Scientist: The target is a D-alanyl-D-alanine dipeptidase from Gloeobacterales, or possibly one domain of it: MLATPVFAKDLDPLVEVTKLTPTIRLDMRYATPDNFLHRAVYSKPTCLLHKSVADRLALAQKRLAVQGYGLKLWDCYRPHAVQVEMWALVPDDRYVADPKKGSRHNRGAAVDLTLVDTQGQDLEMPTAFDDFTEKAARASKSAWTPQAQQHYEILNAAMSNEAFSPLPSEWWHYDAPAWERFAILDKPL

The starting design is a 63-residue minibinder: DAEAERVLAEFEEAHRADDIRRMRRLARRLERLLERGGLSEETRAEIRKSFGALIVAEYQSRR

Folding the sequences together gives this model.
């Protein structure tokens, strides 16, 4: 009796991060008007990531918890149709990745996140989410407050230990290893 | 396109000065120019970029 082969895409499906790791907090900014577009563009406040990426994030969360901290997600998988909607509002690749190229978020392998305390309260970080100024760049670290530097270093160590790669221009953005190999997706949230 | 180009230059000047109120006024002028028609595709694209720039600037100003 031969078993039916499992299709390759079923080996690393998109999963809900909070179902895998319930202690991770969500503040999914694009599901609310509290973002640079001034409007909700997600139908629900759900963080989806490929299972392999979600597993790494769970380990980062576990280590942070031992240290008295936690993660709060601002963005995760973004359907390609949402990328098109964002571009229609702000057709400028300084702020919105051109949908013809796609965003790293469209691949389910990138996260925007911050550090929180044990009560889920935001800690001081270099800037607010989606601050598009030079201050948000990791190269600006020496100009941040000492408290923001310390919190950033805690976040960055936890993410780097799980092989996430920092995006230089955005202190909150991390890519999973080999993120380029994940396809741009349009699965609805 | 000469009128639109002058307004776009004023908009960029207001943007550099972080003058949100002036950006809004100029964006309304650009909107009216776009509605009149007769602009090149290049000029229309620049106008749409200016609308996007105002959206972002308003977010940044409220932080």
């Amino acid at each position: 009796m031969l078993a039916t082969p499992v299709f390759a895409k079923d080996l690393d499906p998109l999963v809900e991060v909070t179902k895998l790791t319930p202690t991770i907090r969500l503040d999914m900014r694009y599901a609310t008007p509290d973002n640079f577009l001034h409007r909700a563009v997600y139908s629900k406040p759900t963080c989806l990531l490929h299972k392999s990426v979600a597993d790494r994030l769970a380990l980062a969360q576990k280590r942070l918890a031992v240290q008295g901290y936690g993660l709060k997600l601002w963005d995760c998988y973004r359907p390609h149709a949402v990328q098109v909607e964002m571009w229609a509002l702000v057709p400028d690749d300084r702020y919105v990745a051109d949908p013809k190229k796609g965003s790293r978020h469209n691949r389910g392998a990138a996260v925007d996140l911050t550090l929180v305390d044990t009560q889920g309260q935001d800690l001081e970080m270099p800037t607010a989410f989606d601050d598009f100024t030079e201050k948000a760049a990791r190269a600006s670290k020496s100009a941040w407050t000492p408290q923001a530097q310390q919190h950033y270093e805690i976040l960055n160590a936890a993410m780097s230990n799980e092989a996430f790669s920092p995006l230089p221009s955005e202190w909150w953005h991390y890519d999973a290893p080999a993120w380029e190999r994940f396809a741009i997706l349009d699965k609805p949230l | 396109d000469a009128e639109a180009e002058r307004v776009l230059a004023e908009f960029e000047e207001a943007h550099r000065a972080d003058d949100i109120r002036r950006m809004r006024r100029l964006a309304r002028r650009l909107e009216r120019l776009l509605e009149r028609g007769g602009l090149s595709e290049e000029t229309r694209a620049e106008i749409r970029k200016s609308f996007g720039a105002l959206i972002v600037a308003e977010y940044q100003s409220r932080r």

Where do they meet?

Colleague: At a site made mostly of target loops, including N35, F36 and H38, a stretch around V90 and Y95, and A128 through T133. Every structure and outcome here is a model's prediction, not a measurement.

The binder presents its third helix. Its I55 rests against target V90 and makes a backbone hydrogen bond to H38, while its V56 sits against F36, Y95 and F132. Binder Y59 lies on target N35, F36 and D130 and hydrogen-bonds to the backbone of F129. Binder R62 hydrogen-bonds to target H38, and the terminal R63 touches target A128.

Scientist: We call the best design so far the reference, and each step mutates it. How does A2P fare?

Colleague: It ranks far lower, and no reliable binding pose is predicted. A2 sits in the binder's first helix with no lasting target contact, so the interface doesn't explain this. Proline might disturb the helix, although helices often tolerate it at their start.

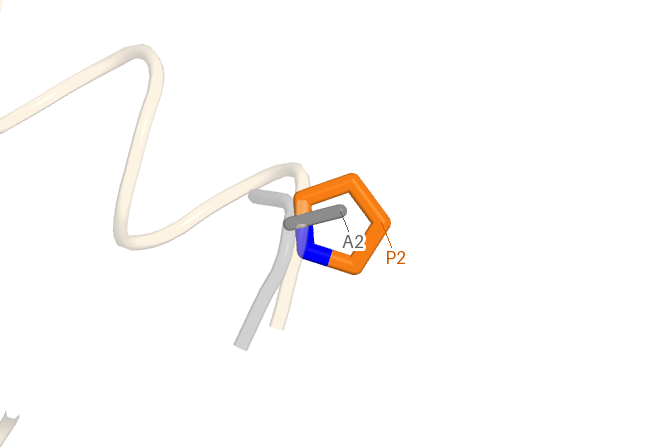
A2P is overlaid on the earlier pose, old side chain gray and new orange, with target residues, blue in these close-ups, too distant to appear. Here and below, any dashes link polar atoms that lie close in one sampled model; a bond that most other predictions lack is treated as absent in the text.

Scientist: What about D1N/E12D/I55L?

Colleague: That scores far below the reference, with no trustworthy pose. Binder D1 and E12 make no steady target contact, while I55 meets target H38 and V90. Aspartate generally suits a helix less well than glutamate, but three simultaneous mutations leave the cause open.

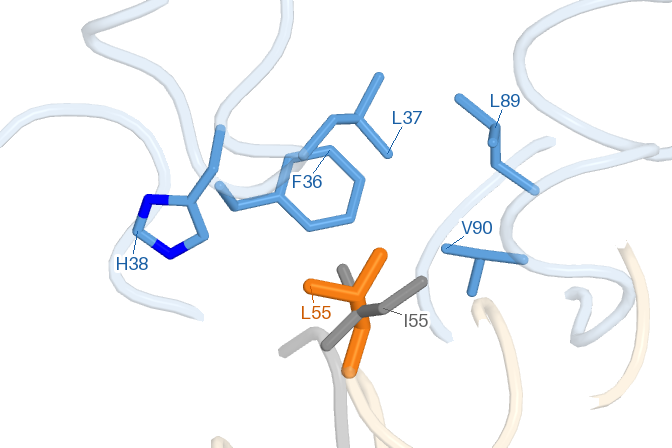
I55L is shown with target F36, H38, L89 and V90.

Scientist: And F51V on its own?

Colleague: It ranks much lower, and the model cannot place the binder confidently. F51 is in the third helix but has no consistent contact with the target, so the contacts offer no explanation. The starting design remains the reference.

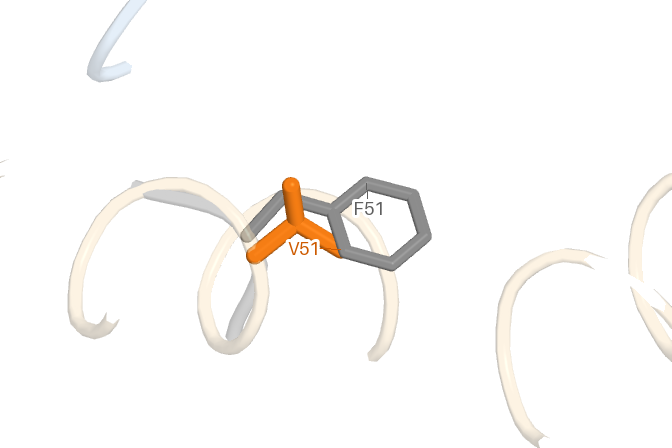
F51V is overlaid on the earlier pose, with no target residue near enough to draw.

Scientist: What happens with Y59N/R62M/R63Q?

Colleague: The design scores far below the start and has no dependable pose. It gives up the binder's aromatic ring against target F36, the arginine that hydrogen-bonds to H38, and the arginine beside A128. Any of those losses could matter, and this step cannot separate them.

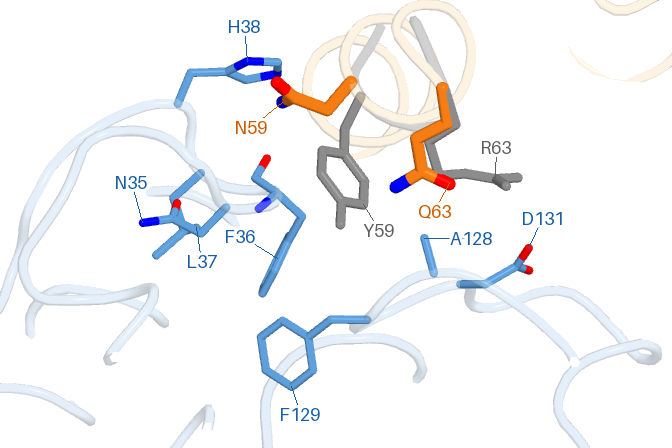
Y59N and R63Q are overlaid on the earlier pose near target N35, F36, A128 and F129.

Scientist: How about D1N/F51V/I55L?

Colleague: This ranks far higher and becomes the reference. Binder positions 1 and 51 still make no steady target contact. L55 keeps the backbone hydrogen bond to target H38 and now leans on that histidine, where isoleucine leans on V90. Binder R63 also gains a salt bridge with target D34.

Leucine favors helices more than isoleucine does and branches farther from the backbone, which may help it fit here. Yet no single mutation earns the credit, since each also appears in a design that ranks far lower. Their effects seem to depend on one another or on the surrounding sequence.

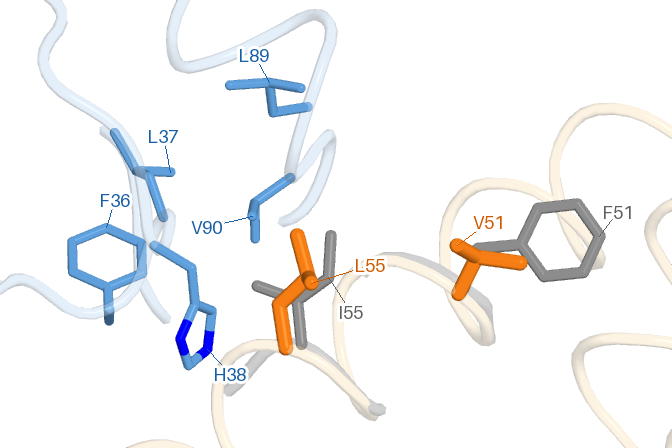
I55L and F51V are shown with target F36, H38, L89 and V90.

Scientist: With those three carried forward, what does Y59T do?

Colleague: It drops the design far below the reference, leaving no reliable pose. The binder's tyrosine spreads across target N35, F36 and D130 and reaches the F129 backbone. Threonine also has a hydroxyl, but it is probably too short to do either job.

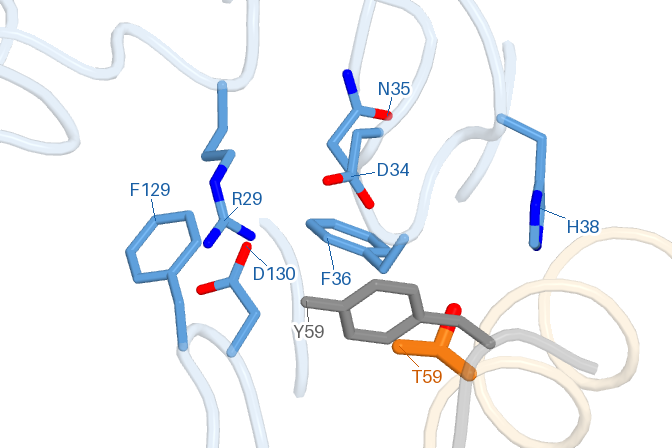
Y59T is shown among target N35, F36, F129 and D130.

Scientist: And L55R/V56P/Q60R?

Colleague: That combination ranks far lower, without a credible pose. Binder L55 loses its nonpolar side chain beside target H38, and Q60, which only grazes the D130 to T133 loop, becomes charged. Proline replaces the valine against the target's aromatic rings. Lacking a backbone amide hydrogen, it could kink the binding helix, though its effect isn't isolated.

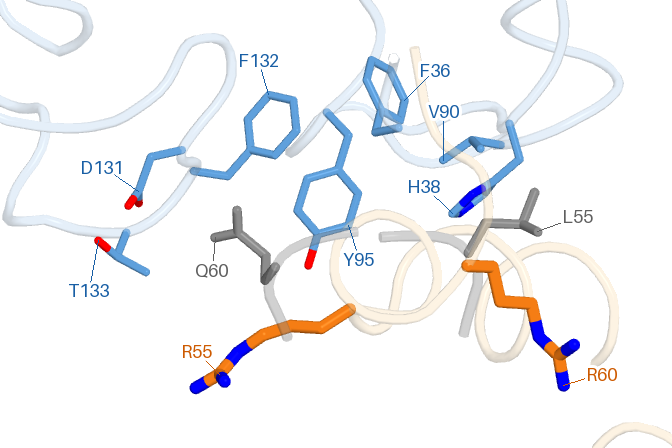
Q60R and L55R are overlaid on the earlier pose near target H38, V90, D131 and F132.

Scientist: What does Y59N do alone?

Colleague: It scores far below the reference, and the pose becomes uncertain. Asparagine can form hydrogen bonds, but it lacks tyrosine's reach and its broad face against target F36. Together with the threonine result, this suggests that a small polar group is not enough at binder position 59.

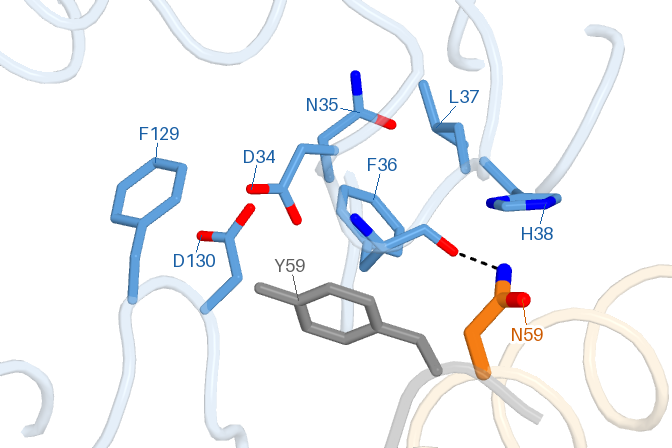
Y59N is shown with target N35, F36, F129 and D130.

Scientist: Where does R48L/L55M/R63E land?

Colleague: Far below the reference, with no convincing placement. In the reference, binder R48 just brushes target P91, L55 lies against H38, and R63 pairs with D34 while sitting near the like-charged R29. Glutamate might suit R29 but repel D34, and methionine is more flexible than leucine. The responsible mutation can't be singled out.

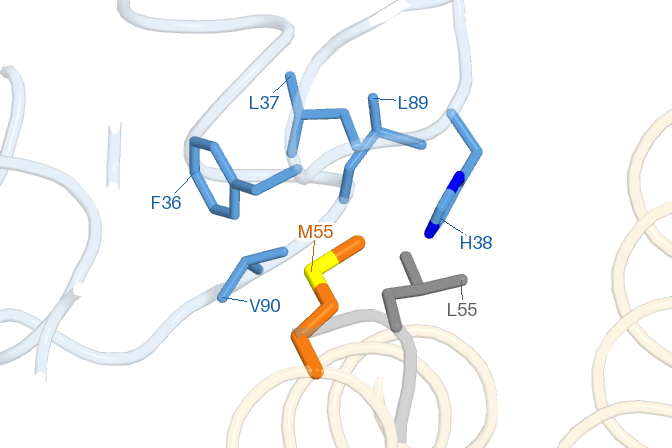
L55M is shown beside target F36, H38, L89 and V90.

Scientist: And R48K/V56A/R63Y?

Colleague: It ranks much lower, although there is a pose to inspect. Binder K48 settles against target P91, and Y63 replaces the salt bridge to D34 with a hydrogen bond while still touching A128. Binder A56 keeps target Y95 and F132 but loses F36. Meanwhile, binder Y59 gains a hydrogen bond to target R29 and loses its packing against D130.

Alanine may underfill the space among the aromatic rings, but that is an inference from a triple mutant. New hydrogen bonds evidently don't guarantee a higher rank.

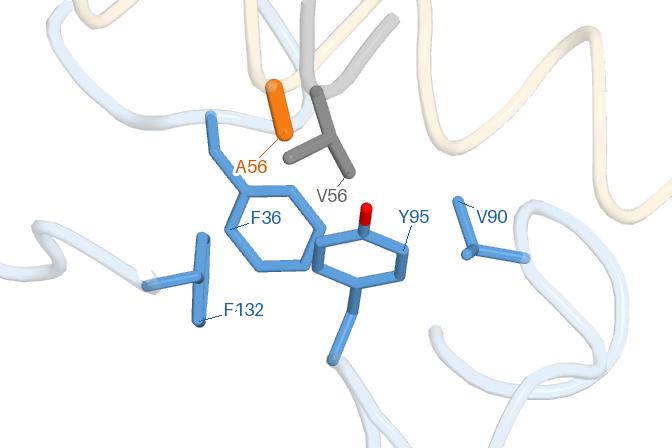
V56A is shown among target F36, V90, Y95 and F132.

Scientist: What about R63Q by itself?

Colleague: It scores above the reference and takes its place. The binder's glutamine still touches target A128. The salt bridge to D34 disappears, but so does the positive charge close to R29. Relief of that repulsion may outweigh the lost pairing, so a neutral polar residue seems to suit this spot between opposite charges.

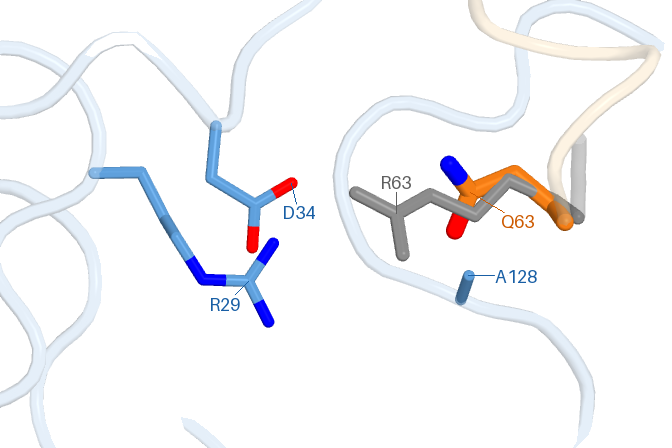
R63Q is shown with target R29, D34 and A128.

Scientist: Keeping Q63, how does L55R/E58A/Y59D do?

Colleague: It ranks far lower, and no firm pose emerges. Binder E58 has only a glancing contact with target H38, but L55 and Y59 are central to the interface and both become charged. Aspartate at 59 removes the ring and could put a negative charge near target D130. That is a plausible cost, though not one tested separately.

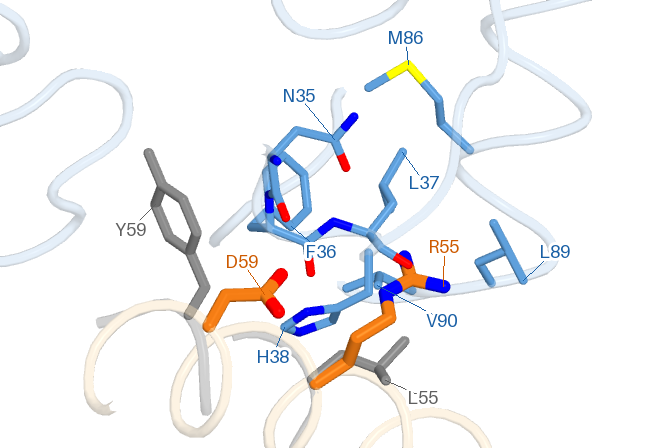
L55R and Y59D are overlaid on the earlier pose near target N35, F36, H38 and V90.

Scientist: And R62K?

Colleague: It ranks about level, so the reference stays. The binder's arginine hydrogen-bonds to target H38, whereas lysine hardly reaches it. That bond appears dispensable, at least when a long, positive side chain remains.

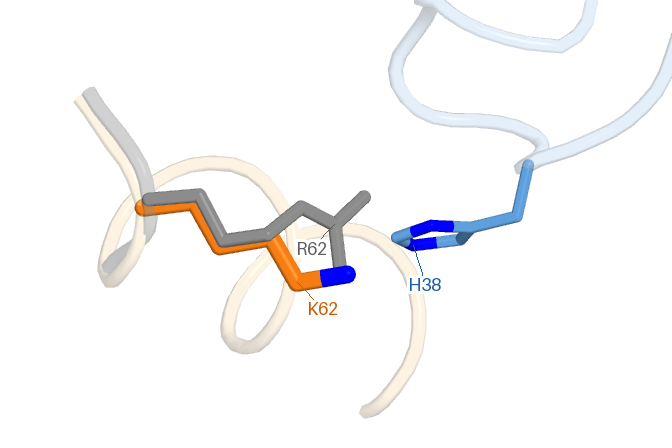
R62K is shown beside target H38.

Scientist: What comes of H15M/L55F/Y59Q?

Colleague: The design scores far below the reference and lacks a reliable pose. Binder H15, in the first helix, has no regular target contact. Phenylalanine at 55 might crowd target H38, and glutamine at 59 offers no ring to lay against F36. Losing the tyrosine fits the earlier single mutations, but the other two may contribute.

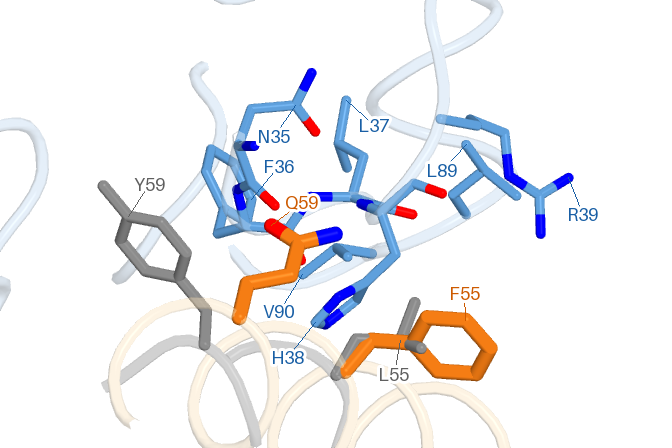
Y59Q and L55F are overlaid on the earlier pose near target N35, F36, H38 and V90.

Scientist: How does K49R compare?

Colleague: It scores about the same and isn't carried forward. Binder K49, in the third helix, rests against target D92. Arginine keeps that contact, adds a salt bridge there and touches P91, but it also approaches the target's positive R94. The attraction and repulsion may roughly cancel.

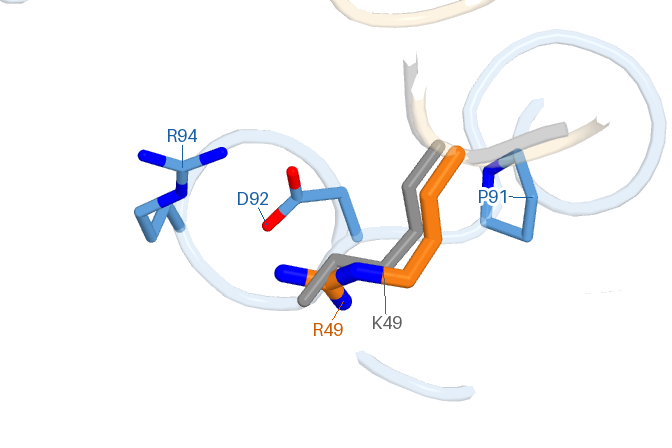
K49R is shown with target P91, D92 and R94.

Scientist: And G52E?

Colleague: That ranks far lower, with no dependable pose. Binder G52, also in the third helix, lightly touches target L89 and V90. Having no side chain may let the helix approach closely. Glutamate would push both bulk and charge toward those nonpolar residues, and either could be the problem.

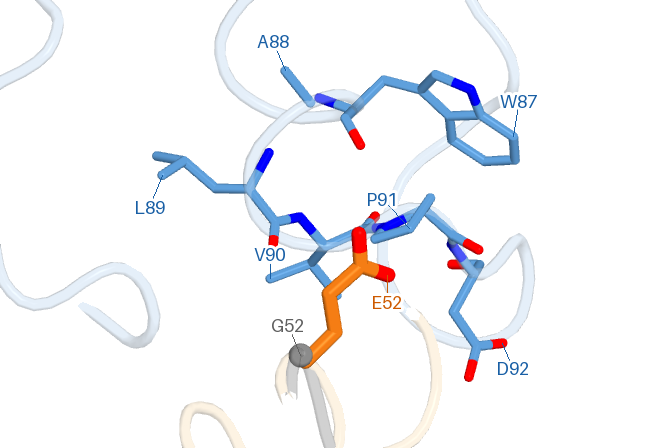
G52E is overlaid on the earlier pose near target L89, V90, P91 and D92.

Scientist: What about L55V/Y59Q/Q63T?

Colleague: It scores far below the reference, and the binder's placement is uncertain. Shorter side chains replace those facing target H38 and A128, and the tyrosine against F36 is gone again. The missing ring is a likely contributor, but the three effects are entangled.

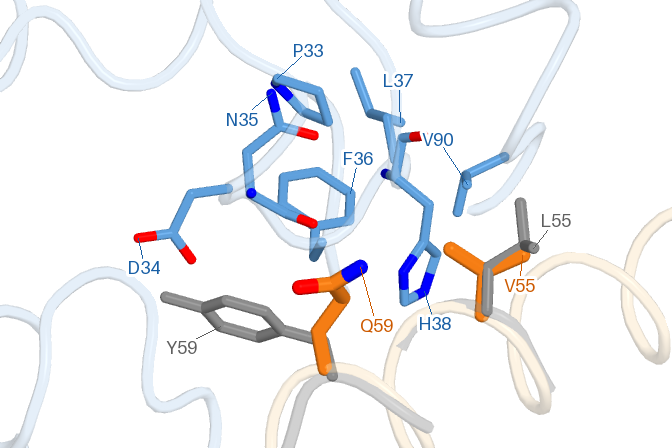
Y59Q and L55V are overlaid on the earlier pose near target N35, F36, H38 and V90.

Scientist: And K49N?

Colleague: It ranks lower. The binder's asparagine loses the contact with target D92 and only skims P91, while binder Q63 loses its contact with A128. Since lysine and arginine perform alike, length, positive charge or both probably help at position 49.

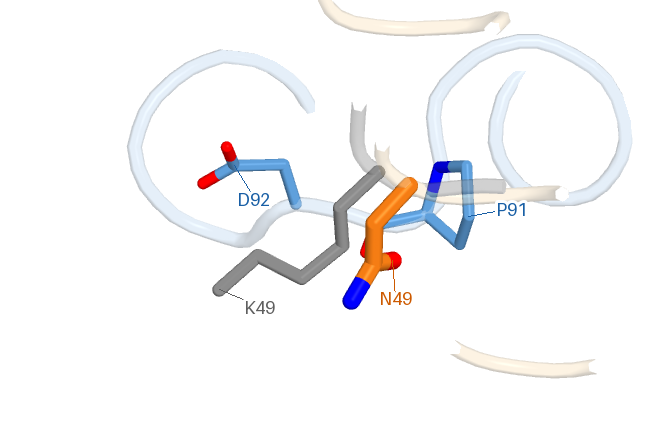
K49N is shown with target P91 and D92.

Scientist: Which design is best overall?

Colleague: The one carrying D1N/F51V/I55L/R63Q, which ranks far higher than the start: NAEAERVLAEFEEAHRADDIRRMRRLARRLERLLERGGLSEETRAEIRKSVGALLVAEYQSRQ

Its interface is predicted with confidence and includes a hydrogen bond from binder Q60 to target D131.

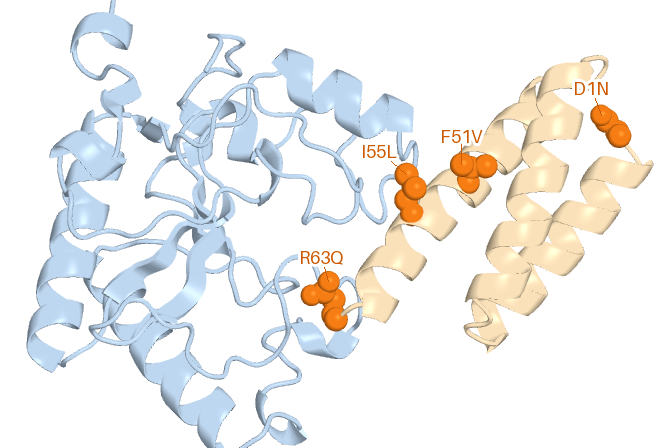
The final complex has the target in pale blue, the binder in pale orange, and side chains that differ from the start as orange spheres.

Scientist: So what does this target want from a binder?

Colleague: The predictions favor a helix laid across its loops, with tyrosine at binder position 59 covering target N35, F36 and D130 and hydrogen-bonding to the F129 backbone. Valine at 56 fills the space by F36, Y95 and F132. Leucine at 55 fits against H38, supported only in combination with N1 and V51. Evidence on alternatives at 55 and 56 comes entirely from combined mutations.

At the edges, they favor a long, positive side chain at binder 49 near target D92, and neutral glutamine over arginine at 63 near R29. Position 62 accepts arginine or lysine. They argue against small polar replacements for Y59, a short neutral residue at 49, a bulky, charged one in place of G52, and proline at 2 or, less certainly, in the binding helix.